This site on the target, an L,D-transpeptidase from a Hydrogenedentes bacterium, poses a mixed chemical problem. Enzymes of this family cross-link bacterial cell walls. The surface offers aromatic side chains (W77, F78, W98), a run of prolines (P80, P84, P86, P100), and exposed strand and loop backbone that can hydrogen-bond. Polar and basic residues (N70, K71, Q72, K73, R91) lie around them. How can a small helical binder cover the greasy parts without leaving the polar parts unsatisfied?

Both the structures and the changes in binding here are computed by a model that scores predicted interfaces; nothing has been measured.

Target sequence: MLCRANNLEENATLRPNQVLKYTPKDFKLIVERSKCRAFLVDENGIFKRYIVGLGKPGHETTLGTYKIGNKQKNPTWFKPGEGPIPPGDPRNELGTRWMPLIPAEPGLPSDLGLHGTIAPETIGTYSSNGCVRFLKEDIEELYDLIVRSTPVIIKEVVTPEDVFPVGNLEPGPTNNIETEGSPSPKS

Starting binder, the first parent sequence: NDDELDSYFFQGLAARKPNATEADWMKLFQKYMRKYIKKKGGKVPPAYIKAAEAGMMEQYKQYKEQ

The predicted pose of the binder on its target:
């Protein structure tokens, strides 16, 4: 899908030629701490699932509501006490993408983020200093799918209600009329 | 602690200063590098500092484009 510069055309300038070729999705990311996984959720339910690395004992990934801040590709890691580590260096534990988490409620840490990894064998374990870590391909995909201010909710346990909000039906076999392309049931 | 918070603070600058300027980024970079140089006993090659600044400036350019 063409990720777009729609942000420059919200409603100031009309651009009729681009009206229908794609629809930006309003995503939220829900991290389930008890199972080292995350769900990218849109209006139809779970869009993608990811296995993640989370904070180790004593550095637990703090539960709460956050939102995505300004994202970075191929970040230099300004590591505490050890100096700047350039992108691509085998010591750069951020991997290829960094997406900071802005607290959306009081009392949350402001130094957490979503990032890649140089140690993919640790994904699915409690091994970070609190950040949420993804496999390289997963963080790169997620980076392209979500935008600044995307909600990120970190919970201990995720329930069906979390991923299928009230008033948003499971789109399974429902032939909600707005999709005219499904009227051919014989196919 | 403070060193880890300074690192994540720099990495999350946009989250705390949504209208941060190039000068704001440079001040934080210089603050970080002074602490690092002090911890290394003042022995940090100039080329390493220059490369780190280029990395910071690339991150600033990406921040500005968002």
């Amino acid at each position: 899908m063409l990720c777009r510069a729609n942000n420059l055309e919200e409603n100031a300038t009309l651009r009729p030629n681009q009206v229908l070729k794609y629809t930006p999705k309003d995503f939220k990311l829900i991290v389930e701490r008890s199972k080292c996984r995350a769900f990218l959720v849109d209006e139809n339910g779970i869009f993608k699932r990811y296995i993640v690395g989370l904070g180790k004992p004593g550095h637990e990934t703090t539960l709460g509501t956050y939102k995505i801040g300004n994202k970075q590709k191929n970040p230099t890691w300004f590591k505490p006490g050890e100096g700047p580590i350039p992108p691509g260096d085998p010591r750069n534990e951020l991997g290829t993408r960094w997406m900071p988490l802005i607290p959306a409620e009081p009392g949350l840490p402001s130094d957490l983020g979503l990032h890649g990894t140089i140690a993919p064998e640790t994904i699915g374990t409690y091994s970070s200093n609190g950040c949420v870590r993804f496999l390289k391909e997963d963080i790169e995909e997620l980076y392209d799918l979500i935008v600044r201010s995307t909600p990120v909710i970190i919970k201990e346990v995720v329930t069906p209600e979390d991923v299928f909000p009230v008033g948003n039906l499971e789109p399974g076999p429902t032939n909600n009329i707005e999709t005219e392309g499904s009227p051919s049931p014989k196919s | 602690n403070d060193d880890e918070l300074d690192s994540y603070f720099f990495q999350g600058l946009a989250a705390r200063k949504p209208n941060a300027t190039e000068a704001d980024w440079m001040k934080l970079f210089q603050k970080y590098m002074r602490k690092y140089i002090k911890k290394k006993g003042g022995k940090v090659p100039p080329a390493y500092i220059k490369a780190a600044e280029a990395g910071m400036m690339e991150q600033y350019k990406q921040y500005k484009e968002q």

## Positions 4, 48 and 62

In a hypothetical where the parent sequence acquires E to L at position 4, Y to H at position 48 and Q to F at position 62, which way would predicted binding move? In the binder, E4 has no steady target contact. Y48 packs on target P84 and its side chain hydrogen-bonds to the P84 backbone; Q62 does the same with K73.

Prediction: Downward, and by a large margin. The model settles on no reliable pose, so the new contacts can't be read. One plausible factor is that phenylalanine cannot replace the hydrogen bond from Q62's side chain. The parent sequence stays.

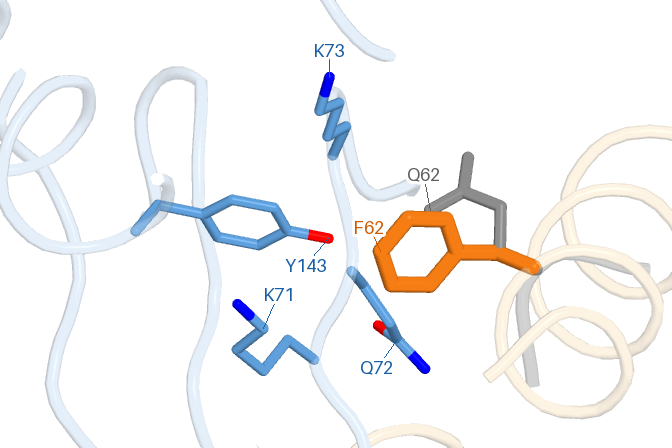
Close-up of Q to F at position 62, laid onto the earlier pose, with the old side chain gray, the new one orange and target residues K71, Q72, K73 and Y143 blue. Here and below, any dashes link polar atoms that lie close in one sampled model; the description keeps to bonds found in a majority of the models.

## Positions 8 and 32

Does combining Y to N at position 8 with Y to H at position 32 hurt the binder's predicted binding? Y8 packs on target D111. Y32 packs on F78, K79 and G83, and its side chain hydrogen-bonds to the backbone of K79 and G83.

Prediction: Yes, it hurts badly. N8 finds a hydrogen bond to the S110 backbone, but H32 holds no steady contact and the binder shifts. Losing Y32's combined packing and hydrogen bonding probably matters, though the two swaps came together. The parent sequence is kept.

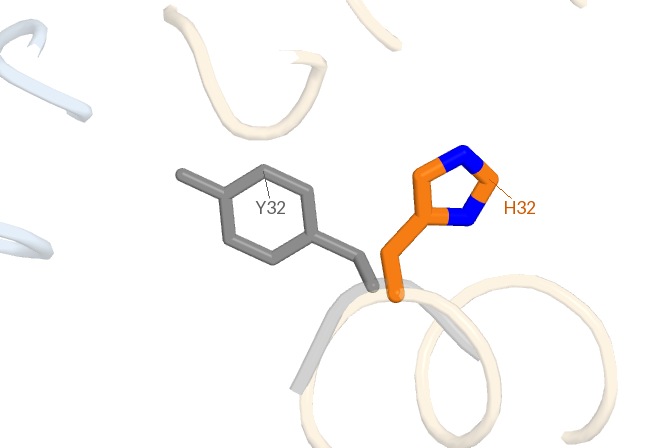
Close-up of Y to H at position 32, with the old binder laid onto the new pose and no target residue near enough to be drawn.

## Positions 3, 32 and 59

Is there any predicted binding benefit from D to L at position 3, Y to I at position 32 and Q to L at position 59? D3 has no steady contact, and Y32 plays the role just described. Q59 packs on target Q72 and T76, and its side chain hydrogen-bonds to Q72 and to the T76 backbone.

Prediction: None; it is a heavy liability. Again no trustworthy pose emerges. Isoleucine and leucine have nonpolar side chains, so a likely cost is the lost hydrogen bonding at 32 and 59. The variant is dropped.

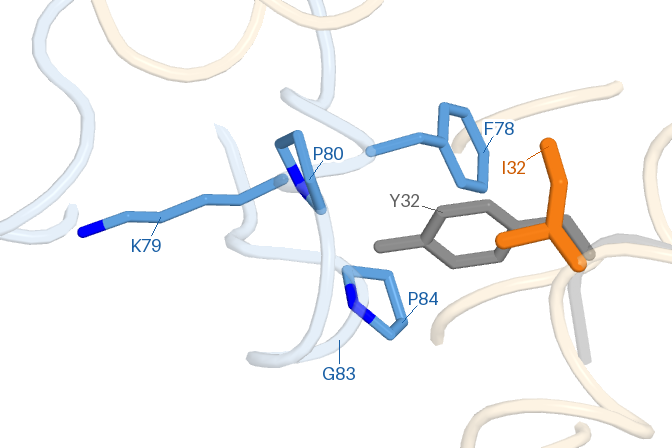
Close-up of Y to I at position 32, laid onto the earlier pose, with target residues F78, K79, P80, G83 and P84.

## Positions 5 and 51

We are deciding which designs to keep, so should the variant with L to D at position 5 and A to M at position 51 bind the target worse than the parent sequence? Neither L5 nor A51 steadily touches the target.

Prediction: No, it should bind better, by a clear margin. D5 and M51 make no steady contact either, and Q59 even loses its hydrogen bond to Q72. The contacts don't explain the gain. Both swaps carry forward into a new parent sequence.

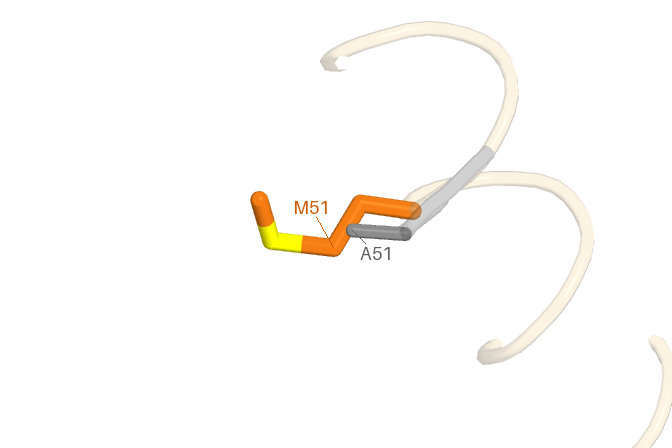
Close-up of A to M at position 51, with no target residue near enough to be drawn.

## Positions 32, 59 and 63

Sorry for my English, but I want to ask: after Y to V at position 32, Q to N at position 59 and Y to N at position 63, is predicted binding going down? Y32 now packs on P84 as well as its earlier partners, Q59 packs on Q72, and Y63 packs on N70.

Prediction: Yes, it goes down a long way. N59 and N63 keep their packing and even add hydrogen bonds, to the T76 backbone and to N70. V32 only grazes F78. That points, without proof, to valine being too small and nonpolar for tyrosine's job. The parent sequence is unchanged.

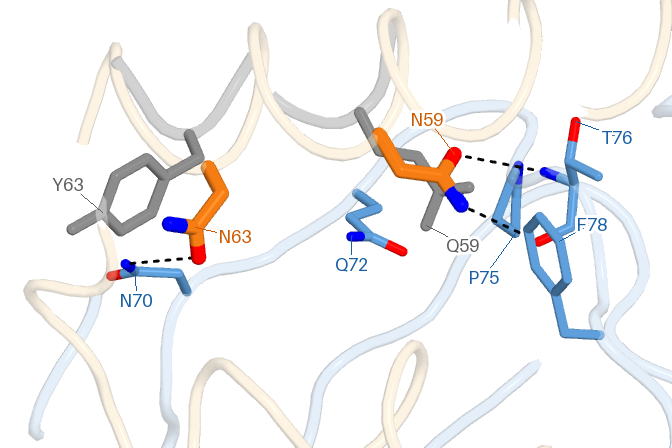
Close-up of Q to N at position 59 and Y to N at position 63, with target residues N70, Q72, P75, T76 and F78.

## Positions 10, 14 and 31

How should a variant with F to M at position 10, A to I at position 14 and K to R at position 31 be ranked against the parent sequence in predicted binding? F10 packs on target F78, A14's backbone hydrogen-bonds to N70, and K31 touches nothing steadily.

Prediction: Above it, clearly. M10 still packs on F78, and its backbone now hydrogen-bonds to Q72. I14 and R31 have no steady contact, but nearby Q11 gains a hydrogen bond to Q72, and L13 now packs on W98 and P100. Perhaps methionine, also nonpolar, suits F78 well enough; no single swap can claim the credit. All three join the parent sequence.

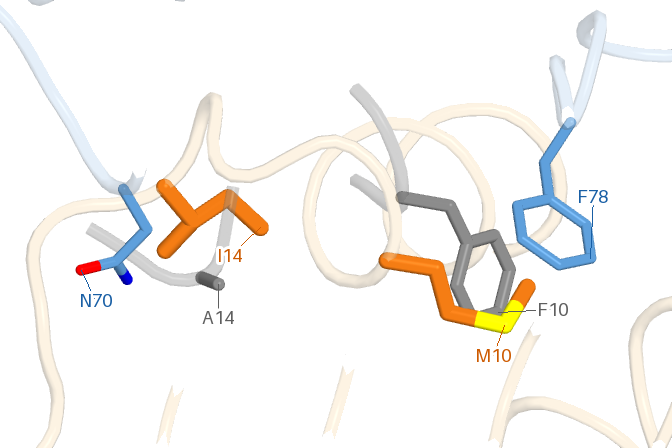
Close-up of F to M at position 10 and A to I at position 14, with target residues N70 and F78.

## Positions 11 and 48

In a hypothetical where the parent sequence acquires Q to N at position 11 and Y to R at position 48, which direction would predicted binding take? Q11 packs on W77 and W98, and its side chain hydrogen-bonds to Q72 and to the backbone of T76 and F78; its own backbone also bonds to W98. Y48 still engages P84.

Prediction: Downward, steeply. N11 keeps much of this but loses Q72 and its packing on W98. R48 still hydrogen-bonds to the P84 backbone, yet sits near target R91, where like charges probably repel. The variant goes no further.

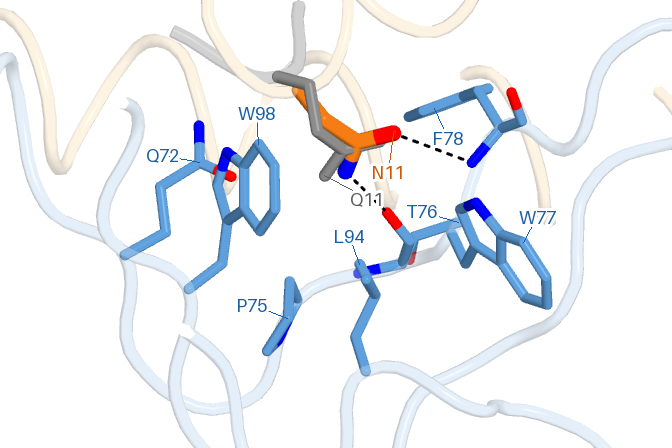
Close-up of Q to N at position 11, with target residues Q72, T76, W77, F78, L94 and W98 among those drawn.

## Positions 10, 11 and 59

Do M to I at position 10, Q to I at position 11 and Q to Y at position 59 together hurt predicted binding? M10 packs on F78, Q11 has its network of hydrogen bonds, and Q59 has regained its hydrogen bond to Q72 alongside its contacts with T76.

Prediction: Yes, severely. The pose shifts and I10 loses its steady contacts. Y59 stays well engaged, even reaching P75 and F78, while I11 only packs on W98 and P100. Isoleucine's side chain cannot hydrogen-bond, a likely part of the loss. The parent sequence stands.

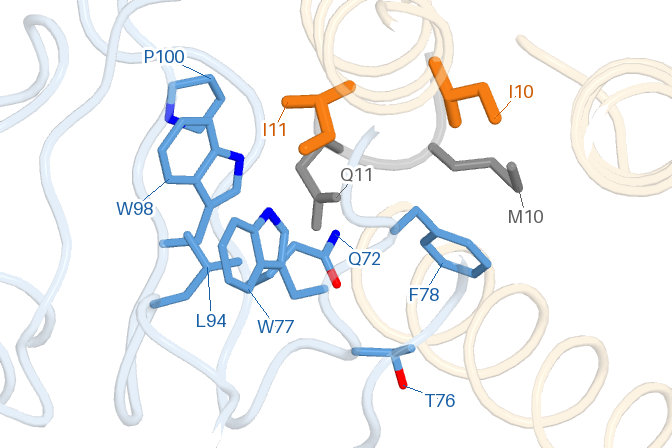
Close-up of Q to I at position 11 and M to I at position 10, with target residues Q72, T76, W77, F78, L94, W98 and P100.

## Positions 10, 32 and 52

Is any predicted benefit to be had from M to Y at position 10, Y to S at position 32 and A to V at position 52? M10 and Y32 have their familiar partners, and A52 packs on P84.

Prediction: None, and the liability is large. Y10 loses steady contact as the pose shifts, while V52 packs on both P84 and P86. S32 still meets F78 and P84 but loses the backbone hydrogen bonds; serine is probably too small to replace tyrosine. Nothing is carried forward.

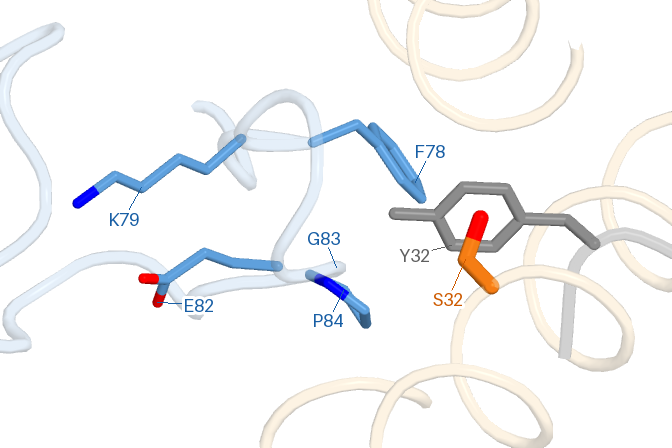
Close-up of Y to S at position 32, with target residues F78, K79, E82, G83 and P84.

## Positions 16 and 32

To decide what to keep, may I ask whether R to S at position 16 with Y to W at position 32 should give worse predicted binding than the parent sequence? R16 has no steady contact, whereas Y32 both packs and hydrogen-bonds.

Prediction: Yes, far worse. W32 keeps the packing on F78, G83 and P84 but loses the hydrogen bonds to the K79 and G83 backbone. Tryptophan is aromatic but lacks tyrosine's hydroxyl, which may be what is missed. S16 just brushes I102, and the pose shifts. The parent sequence remains.

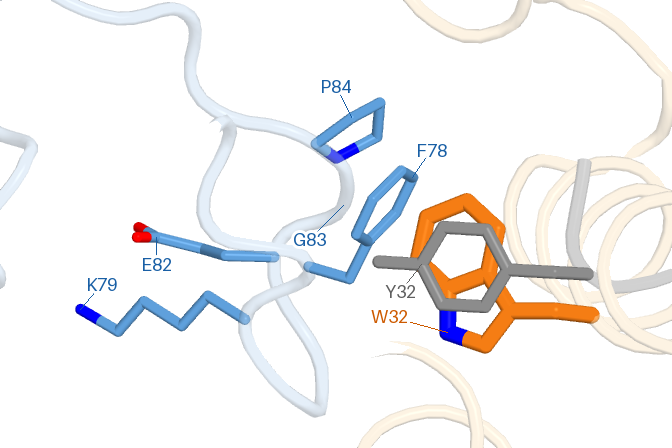
Close-up of Y to W at position 32, with target residues F78, K79, E82, G83 and P84.

## Positions 11 and 59

Sorry again for my English: with Q to K at position 11 and Q to A at position 59, does predicted binding go down? Both glutamines pack on the target and hydrogen-bond to Q72 and to strand or loop backbone.

Prediction: Yes, sharply. K11 keeps only its packing on W98, and A59 only its packing on Q72, in a shifted pose. Alanine has no polar side-chain group to replace Q59's hydrogen bonds, a likely contributor. The variant is set aside.

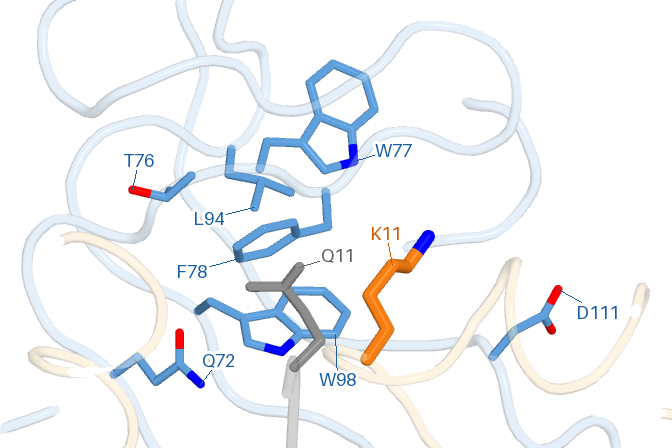
Close-up of Q to K at position 11, with target residues Q72, T76, W77, F78, L94, W98 and D111.

## Positions 8, 13 and 32

Where does a variant with Y to S at position 8, L to Y at position 13 and Y to D at position 32 rank against the parent sequence in predicted binding? Y8 packs on D111, L13 packs on W98, P100 and D111, and Y32 keeps its double role.

Prediction: Below it, plainly though not drastically. S8 hydrogen-bonds to the F78 backbone, but Y13 holds nothing steady and D32 merely grazes F78. Small, charged aspartate probably cannot replace an aromatic ring there. New contacts from Q11, A15 and R16 don't make up the difference. The parent sequence holds.

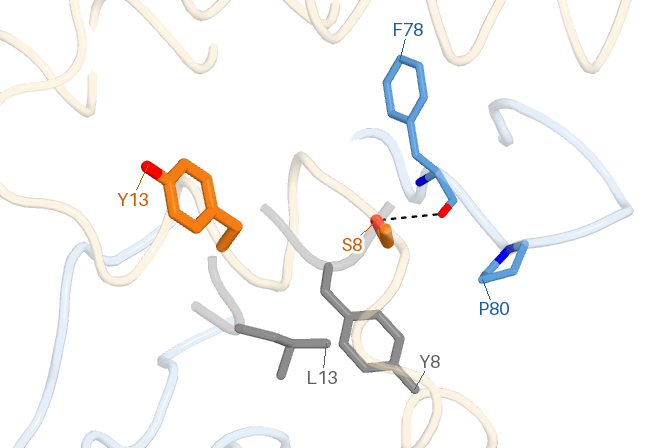
Close-up of L to Y at position 13 and Y to S at position 8, with the old binder laid onto the new pose and target residues F78 and P80.

## Positions 7 and 36

Suppose the parent sequence takes on S to I at position 7 and Y to T at position 36: which way does predicted binding go? S7 packs on P80 and its side chain hydrogen-bonds to the F78 backbone. Y36 packs on E82, G83 and P84.

Prediction: Downward, by a lot. I7 has no steady contact, and T36 reaches only G83. Threonine's smaller side chain likely covers too little of this strand, though the I7 swap and a shifted pose cloud the reading. The parent sequence is retained.

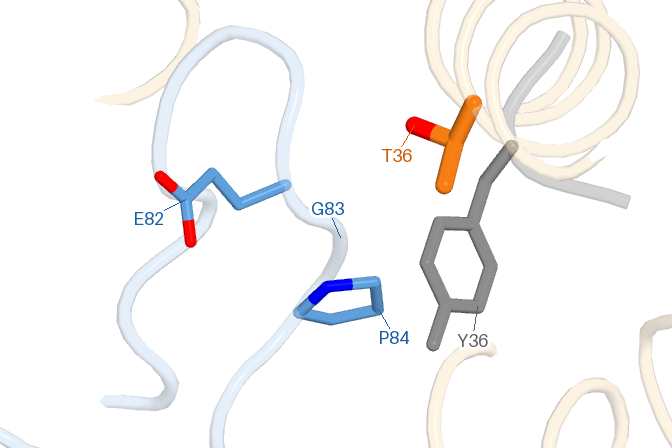
Close-up of Y to T at position 36, with target residues E82, G83 and P84.

## Positions 14, 29 and 32

Would I to W at position 14, F to L at position 29 and Y to D at position 32 hurt predicted binding? I14 has no steady contact, F29 packs on F78, and Y32 packs and hydrogen-bonds nearby.

Prediction: Yes, greatly. No dependable pose results, so the new contacts are unknown. Two aromatic side chains next to F78 disappear at once, which may explain much of it. These swaps are not adopted.

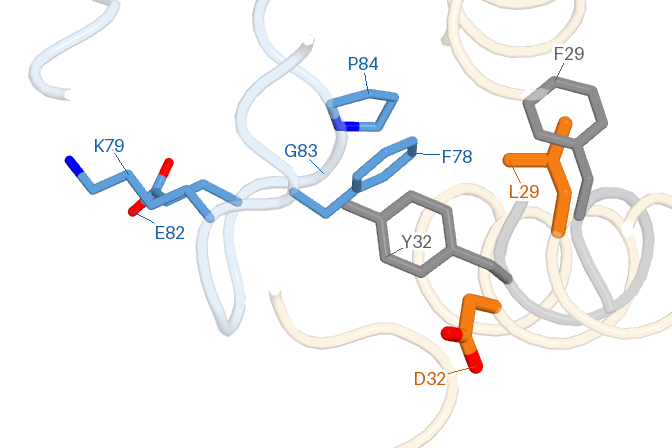
Close-up of Y to D at position 32 and F to L at position 29, with target residues F78, K79, E82, G83 and P84.

## Positions 15 and 36

Does A to K at position 15 with Y to L at position 36 bring any predicted gain in binding? A15 has no steady contact; Y36 covers E82, G83 and P84.

Prediction: None; it is a serious liability. K15 gains a hydrogen bond to S110, but L36 packs only on G83, and S7 loses its contacts as the pose shifts. Leucine is nonpolar but not aromatic, so greasiness alone may not be enough at 36. The parent sequence is untouched.

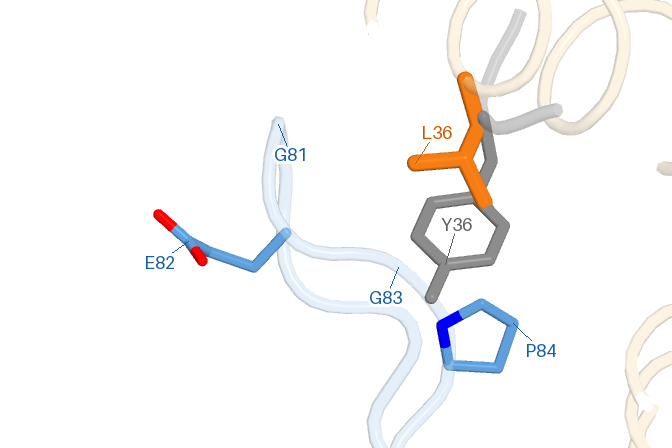
Close-up of Y to L at position 36, with target residues G81, E82, G83 and P84.

## Positions 4, 11 and 59

Should a variant with E to G at position 4, Q to I at position 11 and Q to T at position 59 show worse predicted binding than the parent sequence? E4 just grazes P80, while Q11 and Q59 hold their hydrogen bonds and packing.

Prediction: Yes, much worse. The pose shifts, I11 packs only on P100, and T59 only on Q72. Isoleucine's nonpolar side chain leaves Q11's hydrogen bonds unreplaced, a likely part of the loss. The parent sequence does not change.

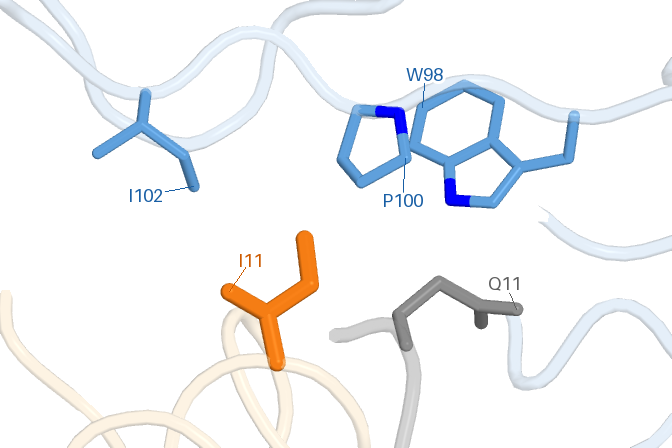
Close-up of Q to I at position 11, with the old binder laid onto the new pose and target residues W98, P100 and I102.

## What this target wants

The best design overall is therefore the parent sequence that carries D5, M10, I14, R31 and M51. Its predicted binding is far better than the starting binder's.

Final binder: NDDEDDSYFMQGLIARKPNATEADWMKLFQRYMRKYIKKKGGKVPPAYIKMAEAGMMEQYKQYKEQ

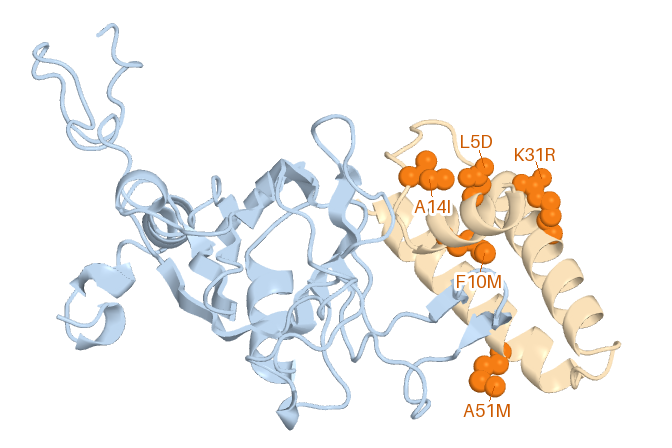
The whole final complex, with the target pale blue, the binder pale orange and the side chains that differ from the start shown as orange spheres.

What do the predictions favor? At position 32, tyrosine: H, I, V, S, W and D all came with predicted losses. The W variant suggests that packing without the hydrogen bonds is not enough. At 11, they favor glutamine, which packs on W77 and W98 while hydrogen-bonding around them; N, K and I all fell short. Glutamine is also favored at 59, though N and Y kept good contacts there, so their losses may come from elsewhere.

Position 36 favors tyrosine over T or L against E82, G83 and P84. More tentatively, the predictions support tyrosine at 48, phenylalanine at 29, leucine at 13, serine at 7 and glutamine at 62. At 10, methionine belongs to an improved set, while I and Y appear only in losing ones.

What should a designer avoid? Nonpolar side chains where the target's backbone needs a hydrogen bond, small ones where its strand needs cover, and positive charge near R91. Nearly all these swaps were tested in groups, so each lesson is a lead rather than a proof. The gains that came with D5 and M51 still lack an explanation in the contacts.